# Minibinder variants against shikimate kinase

The target was shikimate kinase from an unclassified Micavibrio.

Target sequence: MLSQLIVRCMSMNIHKPIILIGMMGAGKTHIGRMLAQNLSLSFYDSDKVIEEKAAMSIPEIFTRFGEEKFRSSESSTIKQLIEQGASVIATGGGAILDEQSFSYMKDNAIVIWVRAPLDLIWERVKTATHRPLLQEENPYQKLQDIYAAREHLYQQAPLIFENHGHATQEEVKSFINLLSAHINEANV

Starting minibinder: MVKISDFSKDEREYMSMFIRAYDRYEKSKGDDENDSKAREMLSEAAMIYYLYFGSEGLKKLLAYAQ

Here is the predicted structure of the unmutated complex.
């Protein structure tokens, strides 16, 4: 009686990529891998794909080619990953800054904002350095400024994953129920 | 060789986020999950520094970090 319906709900019928947006250090890669595992989808880190295609690190891309080249590569890489089919894609914190690319994500993927408290993100950025003269510096204000500049873009995501620490399998499975409801409503 | 004294006070304020991320990134190579977290932080820090100090500024910073 319910077994066919339950199988359809449990399979999720994910036909569109899932894209994770959010601040650096919010947990997009960790949560993205867990989502992909639970949904039996491939996982991609778009920044890693960019570096593999360029055969160089992102700072090297910036120094050799500039921001415009990086953003162009980022946008084309995300579009390519979307067009490959259903997957989970973690994006860099600034991926939403390109208006055309972000519009494409919203139109062609399920966008999820992975939101973490700034204090949690700060603890991840606050890594000690071996360089004593820099140990006294505190870039927390810069982190706040970045968040303030981007929050209104992240808020455009239809779904939010609240990350309060180390996301658990229970939290991810609970979120998948919200994701299922979102997909079923959109198909109506 | 690039030394800390080659950076202005303003540069040192912005370079701190990059240097912390770079040191973490170098230490995390070979660990997939930590490598991904460090890469994300490093690319953001690089973009921020680039916006203020351009590609020549970032070249100097990268040379210092290496």
């Amino acid at each position: 009686m319910l077994s066919q319906l339950i199988v359809r709900c449990m399979s999720m019928n994910i036909h569109k990529p899932i894209i994770l947006i959010g601040m650096m250090g919010a947990g997009k890669t960790h949560i993205g891998r867990m989502l992909a595992q639970n949904l039996s989808l491939s996982f991609y880190d778009s920044d890693k794909v960019i570096e593999e295609k360029a055969a160089m690190s992102i700072p090297e891309i910036f120094t050799r080619f500039g921001e415009e080249k990086f953003r162009s590569s980022e946008s084309s890489t995300i579009k390519q990953l979307i067009e490959q089919g259903a997957s989970v894609i973690a994006t860099g914190g600034g991926a939403i800054l390109d208006e055309q690319s972000f519009s494409y994500m919203k139109d062609n993927a399920i966008v999820i904002w992975v939101r973490a408290p700034l204090d949690l993100i700060w603890e991840r950025v606050k890594t000690a350095t071996h360089r004593p003269l820099l140990q006294e510096e505190n870039p927390y204000q810069k982190l706040q400024d970045i968040y303030a500049a981007r929050e209104h873009l992240y808020q455009q995501a239809p779904l939010i994953f609240e990350n309060h620490g180390h996301a658990t399998q229970e939290e991810v499975k609970s979120f998948i129920n919200l994701l299922s409801a979102h997909i079923n409503e959109a198909n109506v | 060789m690039v030394k800390i004294s080659d950076f202005s006070k303003d540069e040192r304020e912005y370079m701190s986020m990059f240097i912390r991320a770079y040191d973490r990134y170098e230490k995390s190579k070979g660990d997939d999950e930590n490598d991904s977290k460090a890469r994300e932080m490093l690319s953001e820090a690089a973009m921020i520094y680039y916006l203020y100090f351009g590609s020549e500024g970032l070249k100097k910073l990268l040379a210092y970090a290496q």

All structures and binding effects described here were inferred by computation, not observed in experiments.

## D32K/L42I/A46S/A65Q

In the starting binder, Leu42 and Ala46 rested on the target's Pro59, Asp32 grazed Arg33, and the Ala65 backbone hydrogen-bonded to Arg131. Predicted binding was weaker, with no reliable pose. Polar serine may have suited the proline poorly, but the changes could not be separated.

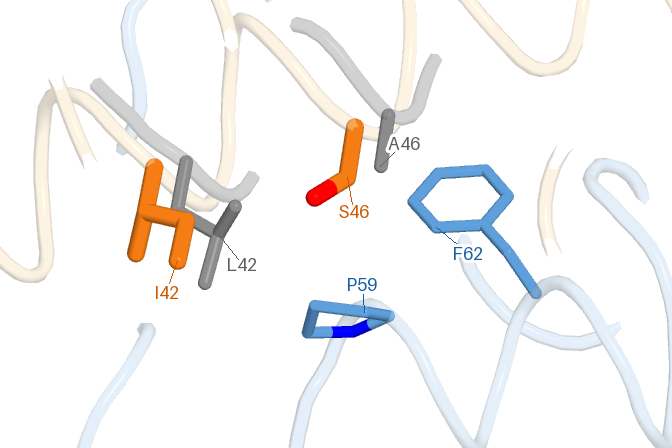
A46S and L42I near target Pro59 and Phe62, with old side chains gray, new ones orange and target residues blue. The close-ups each come from a single predicted structure, whose polar contacts are dashed; the text follows the consensus of the predictions, so the two can differ.

## E13R/L51R/S55A/A65V

Binder Glu13 lay at the edge of target Glu137 and Lys142, Leu51 brushed Glu67, Ser55 met Thr63, and Ala65 bonded to Arg131 through its backbone. This variant outperformed the start in silico and became the template.

Arg51 formed a salt bridge with target Glu67, despite the like-charged Arg71 nearby. Val65 kept the backbone bond and added packing against Arg131. Ala55 stayed on Thr63, while Arg13 remained peripheral. The new charge pair and packing were plausible contributors.

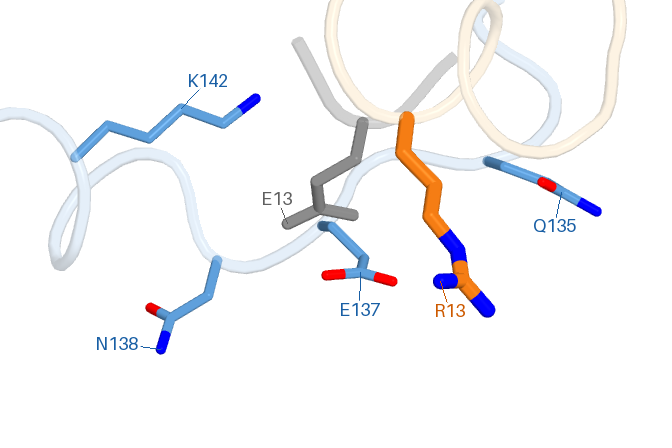
E13R near target Gln135, Glu137, Asn138 and Lys142.

## E33D/E40D/M41V

The template's Glu33 hydrogen-bonded to target His30, Glu40 touched Met24 and paired with Lys28, and Met41 lay against Val125. Computed binding went up, and all three changes were carried forward.

Asp40 kept both partners, though it sat near the target's acidic Asp47. Val41 touched Met24 as well as Val125, and Asp33 lost the His30 bond. Shorter side chains may have fitted more snugly, but the contacts did not clearly explain the gain.

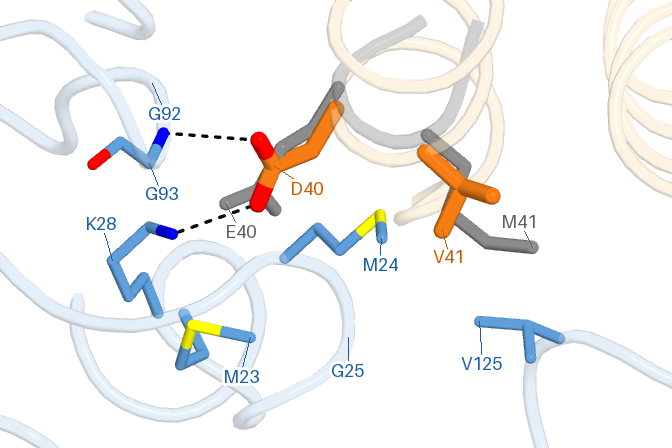
E40D and M41V near target Met24, Lys28 and Val125.

## Y14R/D23E/R39Y/L58R

Binder Arg39 formed salt bridges with target Asp45 and Glu51, while Asp23 bonded to Thr129 and Arg131. Leu58 covered Phe62 and Thr63, and Tyr14 skimmed Lys142. The variant was predicted to be severely damaging and had no dependable pose. Removing a positive charge from an acidic patch and putting one against a phenyl ring were both likely costs.

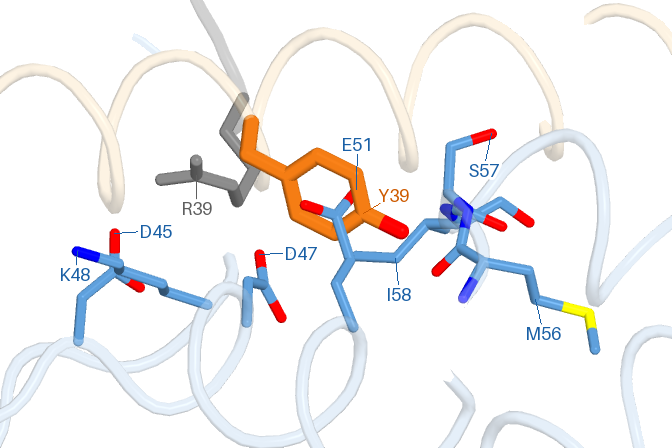
R39Y, overlaid on the template's pose, near target Asp45, Asp47 and Glu51.

## S16K/R20W/N34Y/R39Y

Besides Arg39 at the acidic patch, this variant replaced binder Arg20, which lay along target Lys126 and Thr129, Ser16, which grazed Leu133, and Asn34, which had no stable partner. Computed binding fell sharply, and the binder could not be placed reliably. The shared R39Y again pointed to lost salt bridges, although bulky Trp20 might also have interfered.

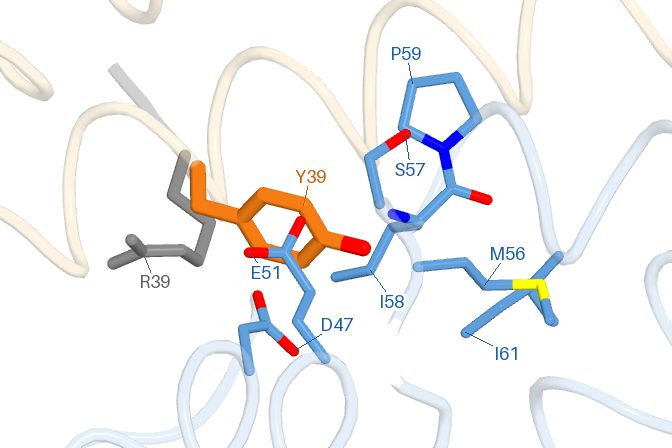
R39Y, overlaid on the template's pose, near target Asp47, Glu51 and Ile58.

## Y25F/N34D

Binder Tyr25 only brushed target Glu51 and Ser57, and Asn34 made no lasting contact. Predicted binding was much weaker. Neither new residue engaged the target, while binder Ile4, Arg20 and Tyr52 lost contacts with Leu134, Thr129 and Lys142, respectively. Local contacts did not account for the drop, so an indirect shift was possible.

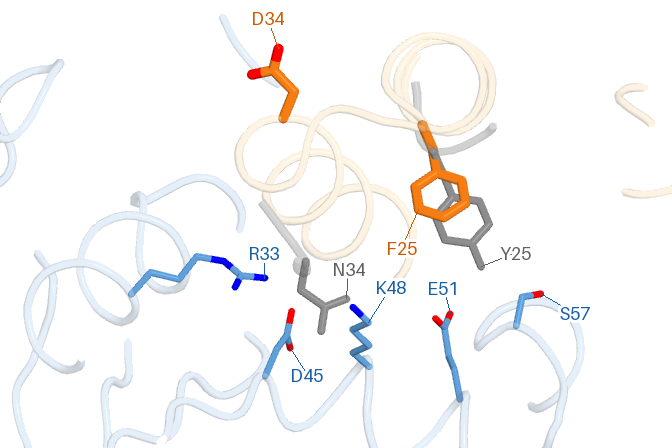
Y25F and N34D with target Arg33, Lys48, Glu51 and Ser57.

## R12Q/Y50D/K59F/L62F

The binder's Tyr50 lay across target Phe62, Gly66 and Glu67. Lys59 touched Thr63, Leu62 sat on Pro59 and Glu60, and Arg12 grazed Gln135. The changes were expected to hurt badly, and no convincing pose emerged. Asp50 probably gave up aromatic packing while bringing negative charge toward Glu67, and the phenylalanines may have crowded the surface.

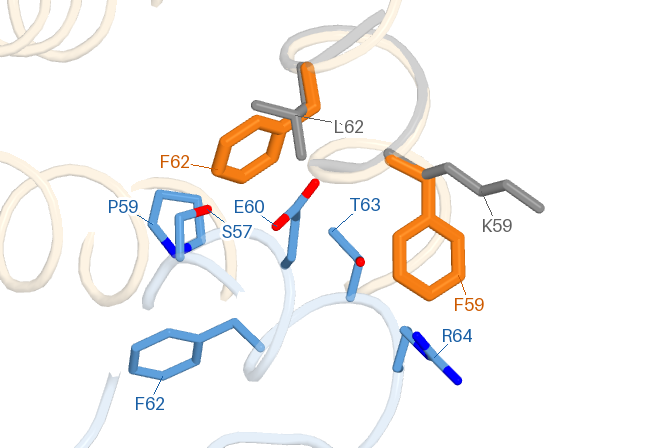
K59F and L62F, overlaid on the template's pose, near target Pro59, Glu60 and Thr63.

## M15I/D35Q/R39H/D40Q

Binder Arg39 and Asp40 held salt bridges with the target's acidic patch and Lys28, respectively. Met15 touched Leu134, and Asp35 had no regular partner. The variant underperformed heavily in silico, without a trustworthy pose. Glutamine and a mostly neutral histidine presumably could not sustain those neighboring charge pairs.

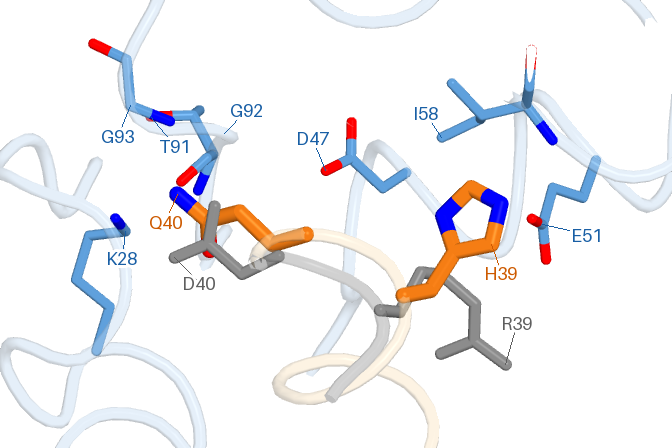
D40Q and R39H, overlaid on the template's pose, near target Lys28, Asp47 and Glu51.

## A46V/L58G

Binder Ala46 sat on target Pro59, and Leu58 on Phe62 and Thr63. Computed binding dropped steeply. Val46 reached both Pro59 and Phe62, but Gly58 kept only a faint touch on Thr63, and binder Phe18 left Pro59. Glycine likely removed hydrophobic cover and loosened the third helix, though valine's extra bulk could have contributed.

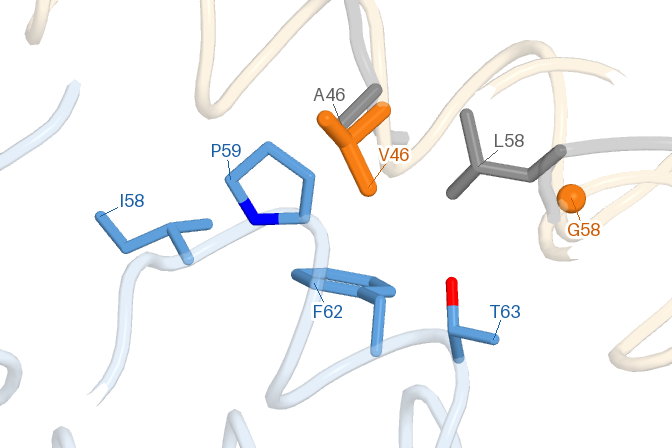
A46V and L58G near target Ile58, Pro59, Phe62 and Thr63.

## D23E/D33L/S43T/A46G

The template's Asp23 bonded to target Thr129 and Arg131, Asp33 brushed Arg33, Ser43 met Ile58, and Ala46 met Pro59. This combination was expected to hurt.

Glu23 held no lasting contact despite keeping the charge, suggesting that side-chain length mattered at this loop. Gly46 lost the Pro59 packing. Leu33 rested on His30 and Thr43 stayed on Ile58, evidently without compensating.

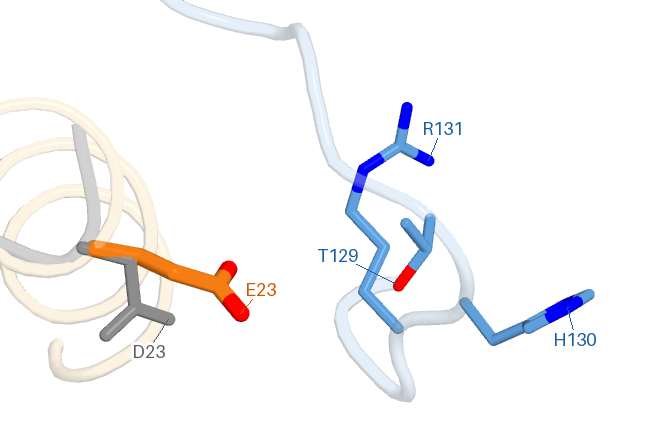
D23E near target Thr129, His130 and Arg131.

## R20N/R24Y/K37R/E44W

Binder Glu44 touched target Met24, hydrogen-bonded to the backbone of Gly93 and Gly94, and paired with Arg150. Arg20 lay on Lys126 and Thr129, Arg24 bonded to the Arg124 backbone, and Lys37 had no stable partner. Predicted binding was far weaker, and the pose was uncertain. Tryptophan was the leading suspect, since it put a large neutral ring where a carboxylate had fitted.

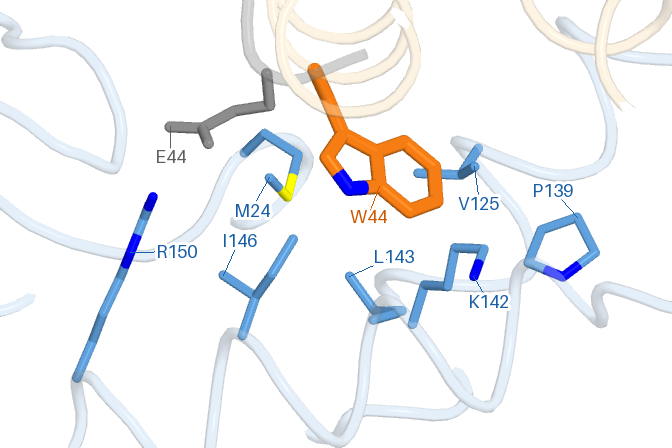
E44W near target Met24, Lys142, Ile146 and Arg150.

## R12Q/D35E

Binder Arg12 just reached target Gln135, and Asp35 had no consistent contact. The pair was predicted to be advantageous and entered the template.

Gln12 settled against target Leu134, and binder Asp33 gained a hydrogen bond to His30. Glu35 still had no partner, though glutamate generally favors helices more than aspartate does. Either change may have helped. R12Q had also appeared alongside Y50D/K59F/L62F, suggesting those companions caused that variant's decline.

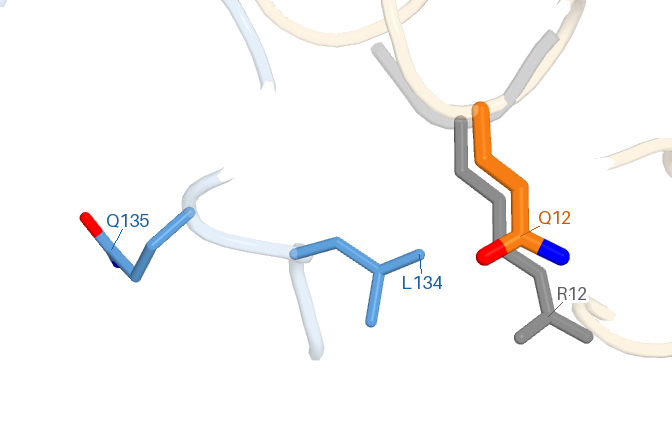
R12Q near target Leu134 and Gln135.

## M17V/R39M/Y50D

Binder Met17 lay among target Met24, Pro139 and Lys142, Arg39 faced the acidic patch, and Tyr50 covered Phe62, Gly66 and Glu67. The variant was predicted to be highly damaging, leaving no credible pose. Methionine offered much of arginine's length without its charge, consistent with the earlier replacements at 39. The recurring Y50D and the shorter Val17 were also suspects.

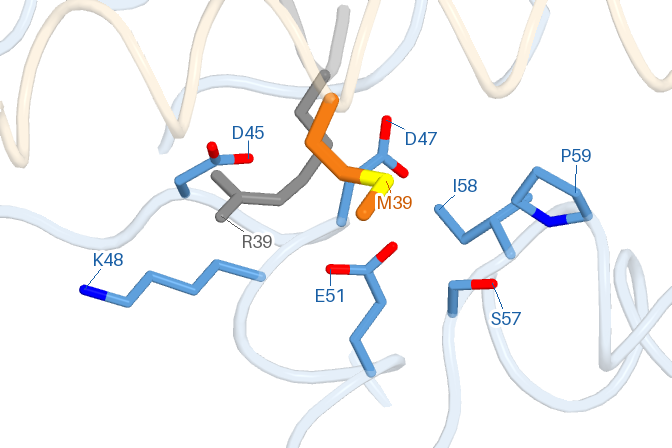
R39M, overlaid on the template's pose, near target Asp45, Asp47 and Glu51.

## M47L/K59A

Binder Met47 rested on target Phe62, and Lys59 on Thr63. Computed binding went down substantially. Both contacts survived, and Leu47 also reached Glu67, so local packing did not explain the result. Farther away, binder Ser16, Asp33 and Ile48 lost contacts with Glu137, His30 and Lys142, respectively, hinting at a wider shift.

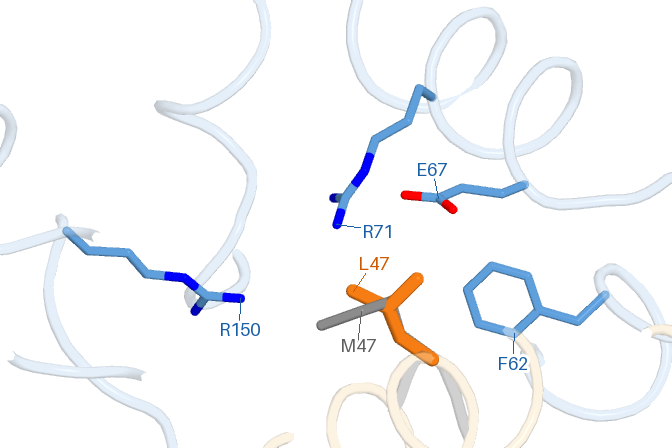
M47L near target Phe62, Glu67, Arg71 and Arg150.

## R13Y/S16H/D33Q/E44I

Binder Glu44 engaged the target's Gly93–Gly94 backbone and Arg150, while Asp33 bonded to His30 and Arg33. Ser16 touched Leu133 and hydrogen-bonded to Glu137, and Arg13 skirted Glu136 and Glu137. The variant fell far below the template in silico and lacked a reliable pose. Like tryptophan, isoleucine could not replace the polar bonds of Glu44, and losing the charge at 33 may have added to the cost.

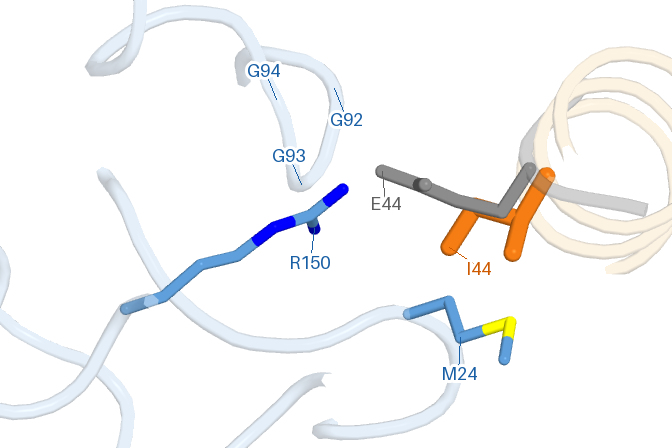
E44I, overlaid on the template's pose, near target Gly93, Gly94 and Arg150.

## Y14N/R24N/M47L

Binder Tyr14 had no lasting contact, Arg24 brushed target Arg124 and Thr127, and Met47 lay on Phe62. The changes were predicted to be tolerated, with binding about level, and the template was kept.

Asn14 hydrogen-bonded to target Lys142, Asn24 touched Thr127, and Leu47 again met Phe62 and Glu67. Lost packing at binder Ser16, Met17 and Asp23 may have offset these gains. Tolerance of Leu47 here made K59A the likelier cause of the M47L/K59A decline.

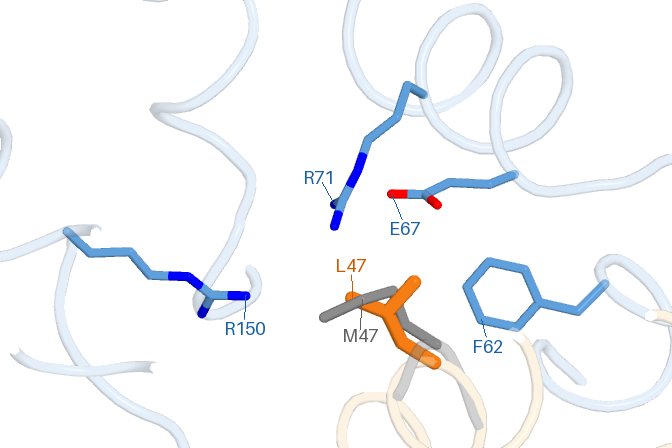
M47L beside target Phe62 and Glu67, with Arg71 and Arg150.

## I19Y/Y25F/K37R

Binder Ile19 nestled against target Thr129, Arg131 and Leu133, Tyr25 grazed Glu51, and Lys37 touched His30. Predicted binding weakened greatly. Arg37 gained a hydrogen bond to His30, but Tyr19 only skimmed Pro132, and binder Ser16, Met17 and Arg20 each lost packing. The ring probably fitted this loop poorly. Phe25 again made no stable contact, and its presence in another poor variant kept it under suspicion.

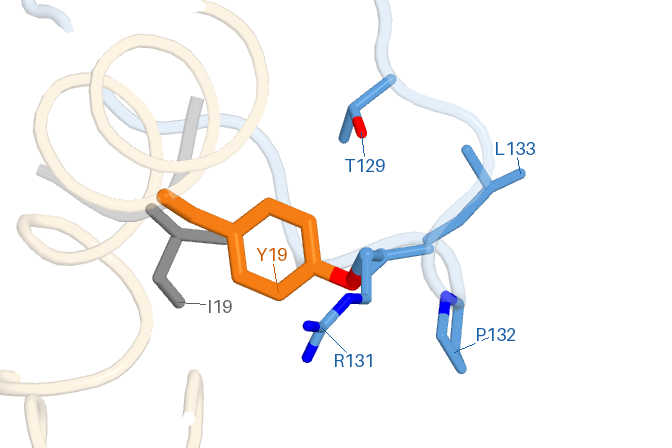
I19Y near target Thr129, Arg131, Pro132 and Leu133.

## The resulting design

The best design combined R12Q/E13R/E33D/D35E/E40D/M41V/L51R/S55A/A65V. Its predicted binding was much stronger than that of the start, and its interface was modelled with confidence.

Final sequence: MVKISDFSKDEQRYMSMFIRAYDRYEKSKGDDDNESKARDVLSEAAMIYYRYFGAEGLKKLLAYVQ

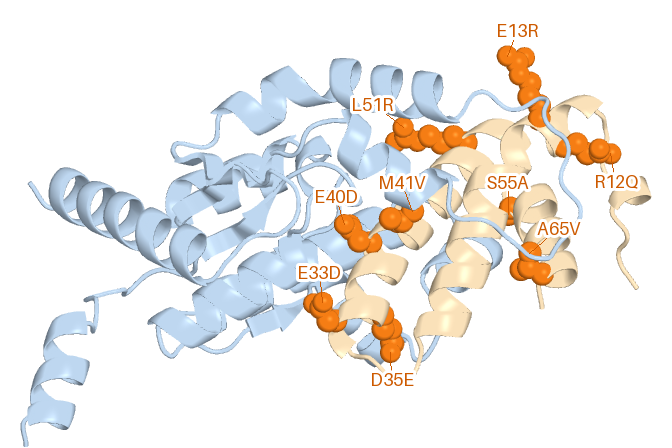
The whole final complex, with the target pale blue, the binder pale orange and changed side chains as orange spheres.

## What the predictions favored

Because changes came in groups, the preferences at individual positions remained inferences. The predictions favored matched charges along the binder's second helix: Arg39 for target Asp45 and Glu51, Asp40 for Lys28, and Glu44 for Arg150 and the Gly93–Gly94 backbone. Asp33 facing His30 and Arg33, and Arg51 facing Glu67, extended this pattern.

The target's Pro59, Phe62 and Thr63 surface favored nonpolar cover from binder Leu42, a small Ala46, methionine or leucine at 47, aromatic Tyr50 and Leu58. The target loop from Thr129 to Glu137 favored aliphatic Ile19 and the short Asp23, with Gln12 and Val65 adding packing.

The changes to avoid in these models were removing charge at 39, 40 or 44, lengthening Asp23, placing a ring at 19 or an acid at 50, and replacing Ala46, Leu58 or Lys59. Y25F also warranted caution, although that position barely met the target.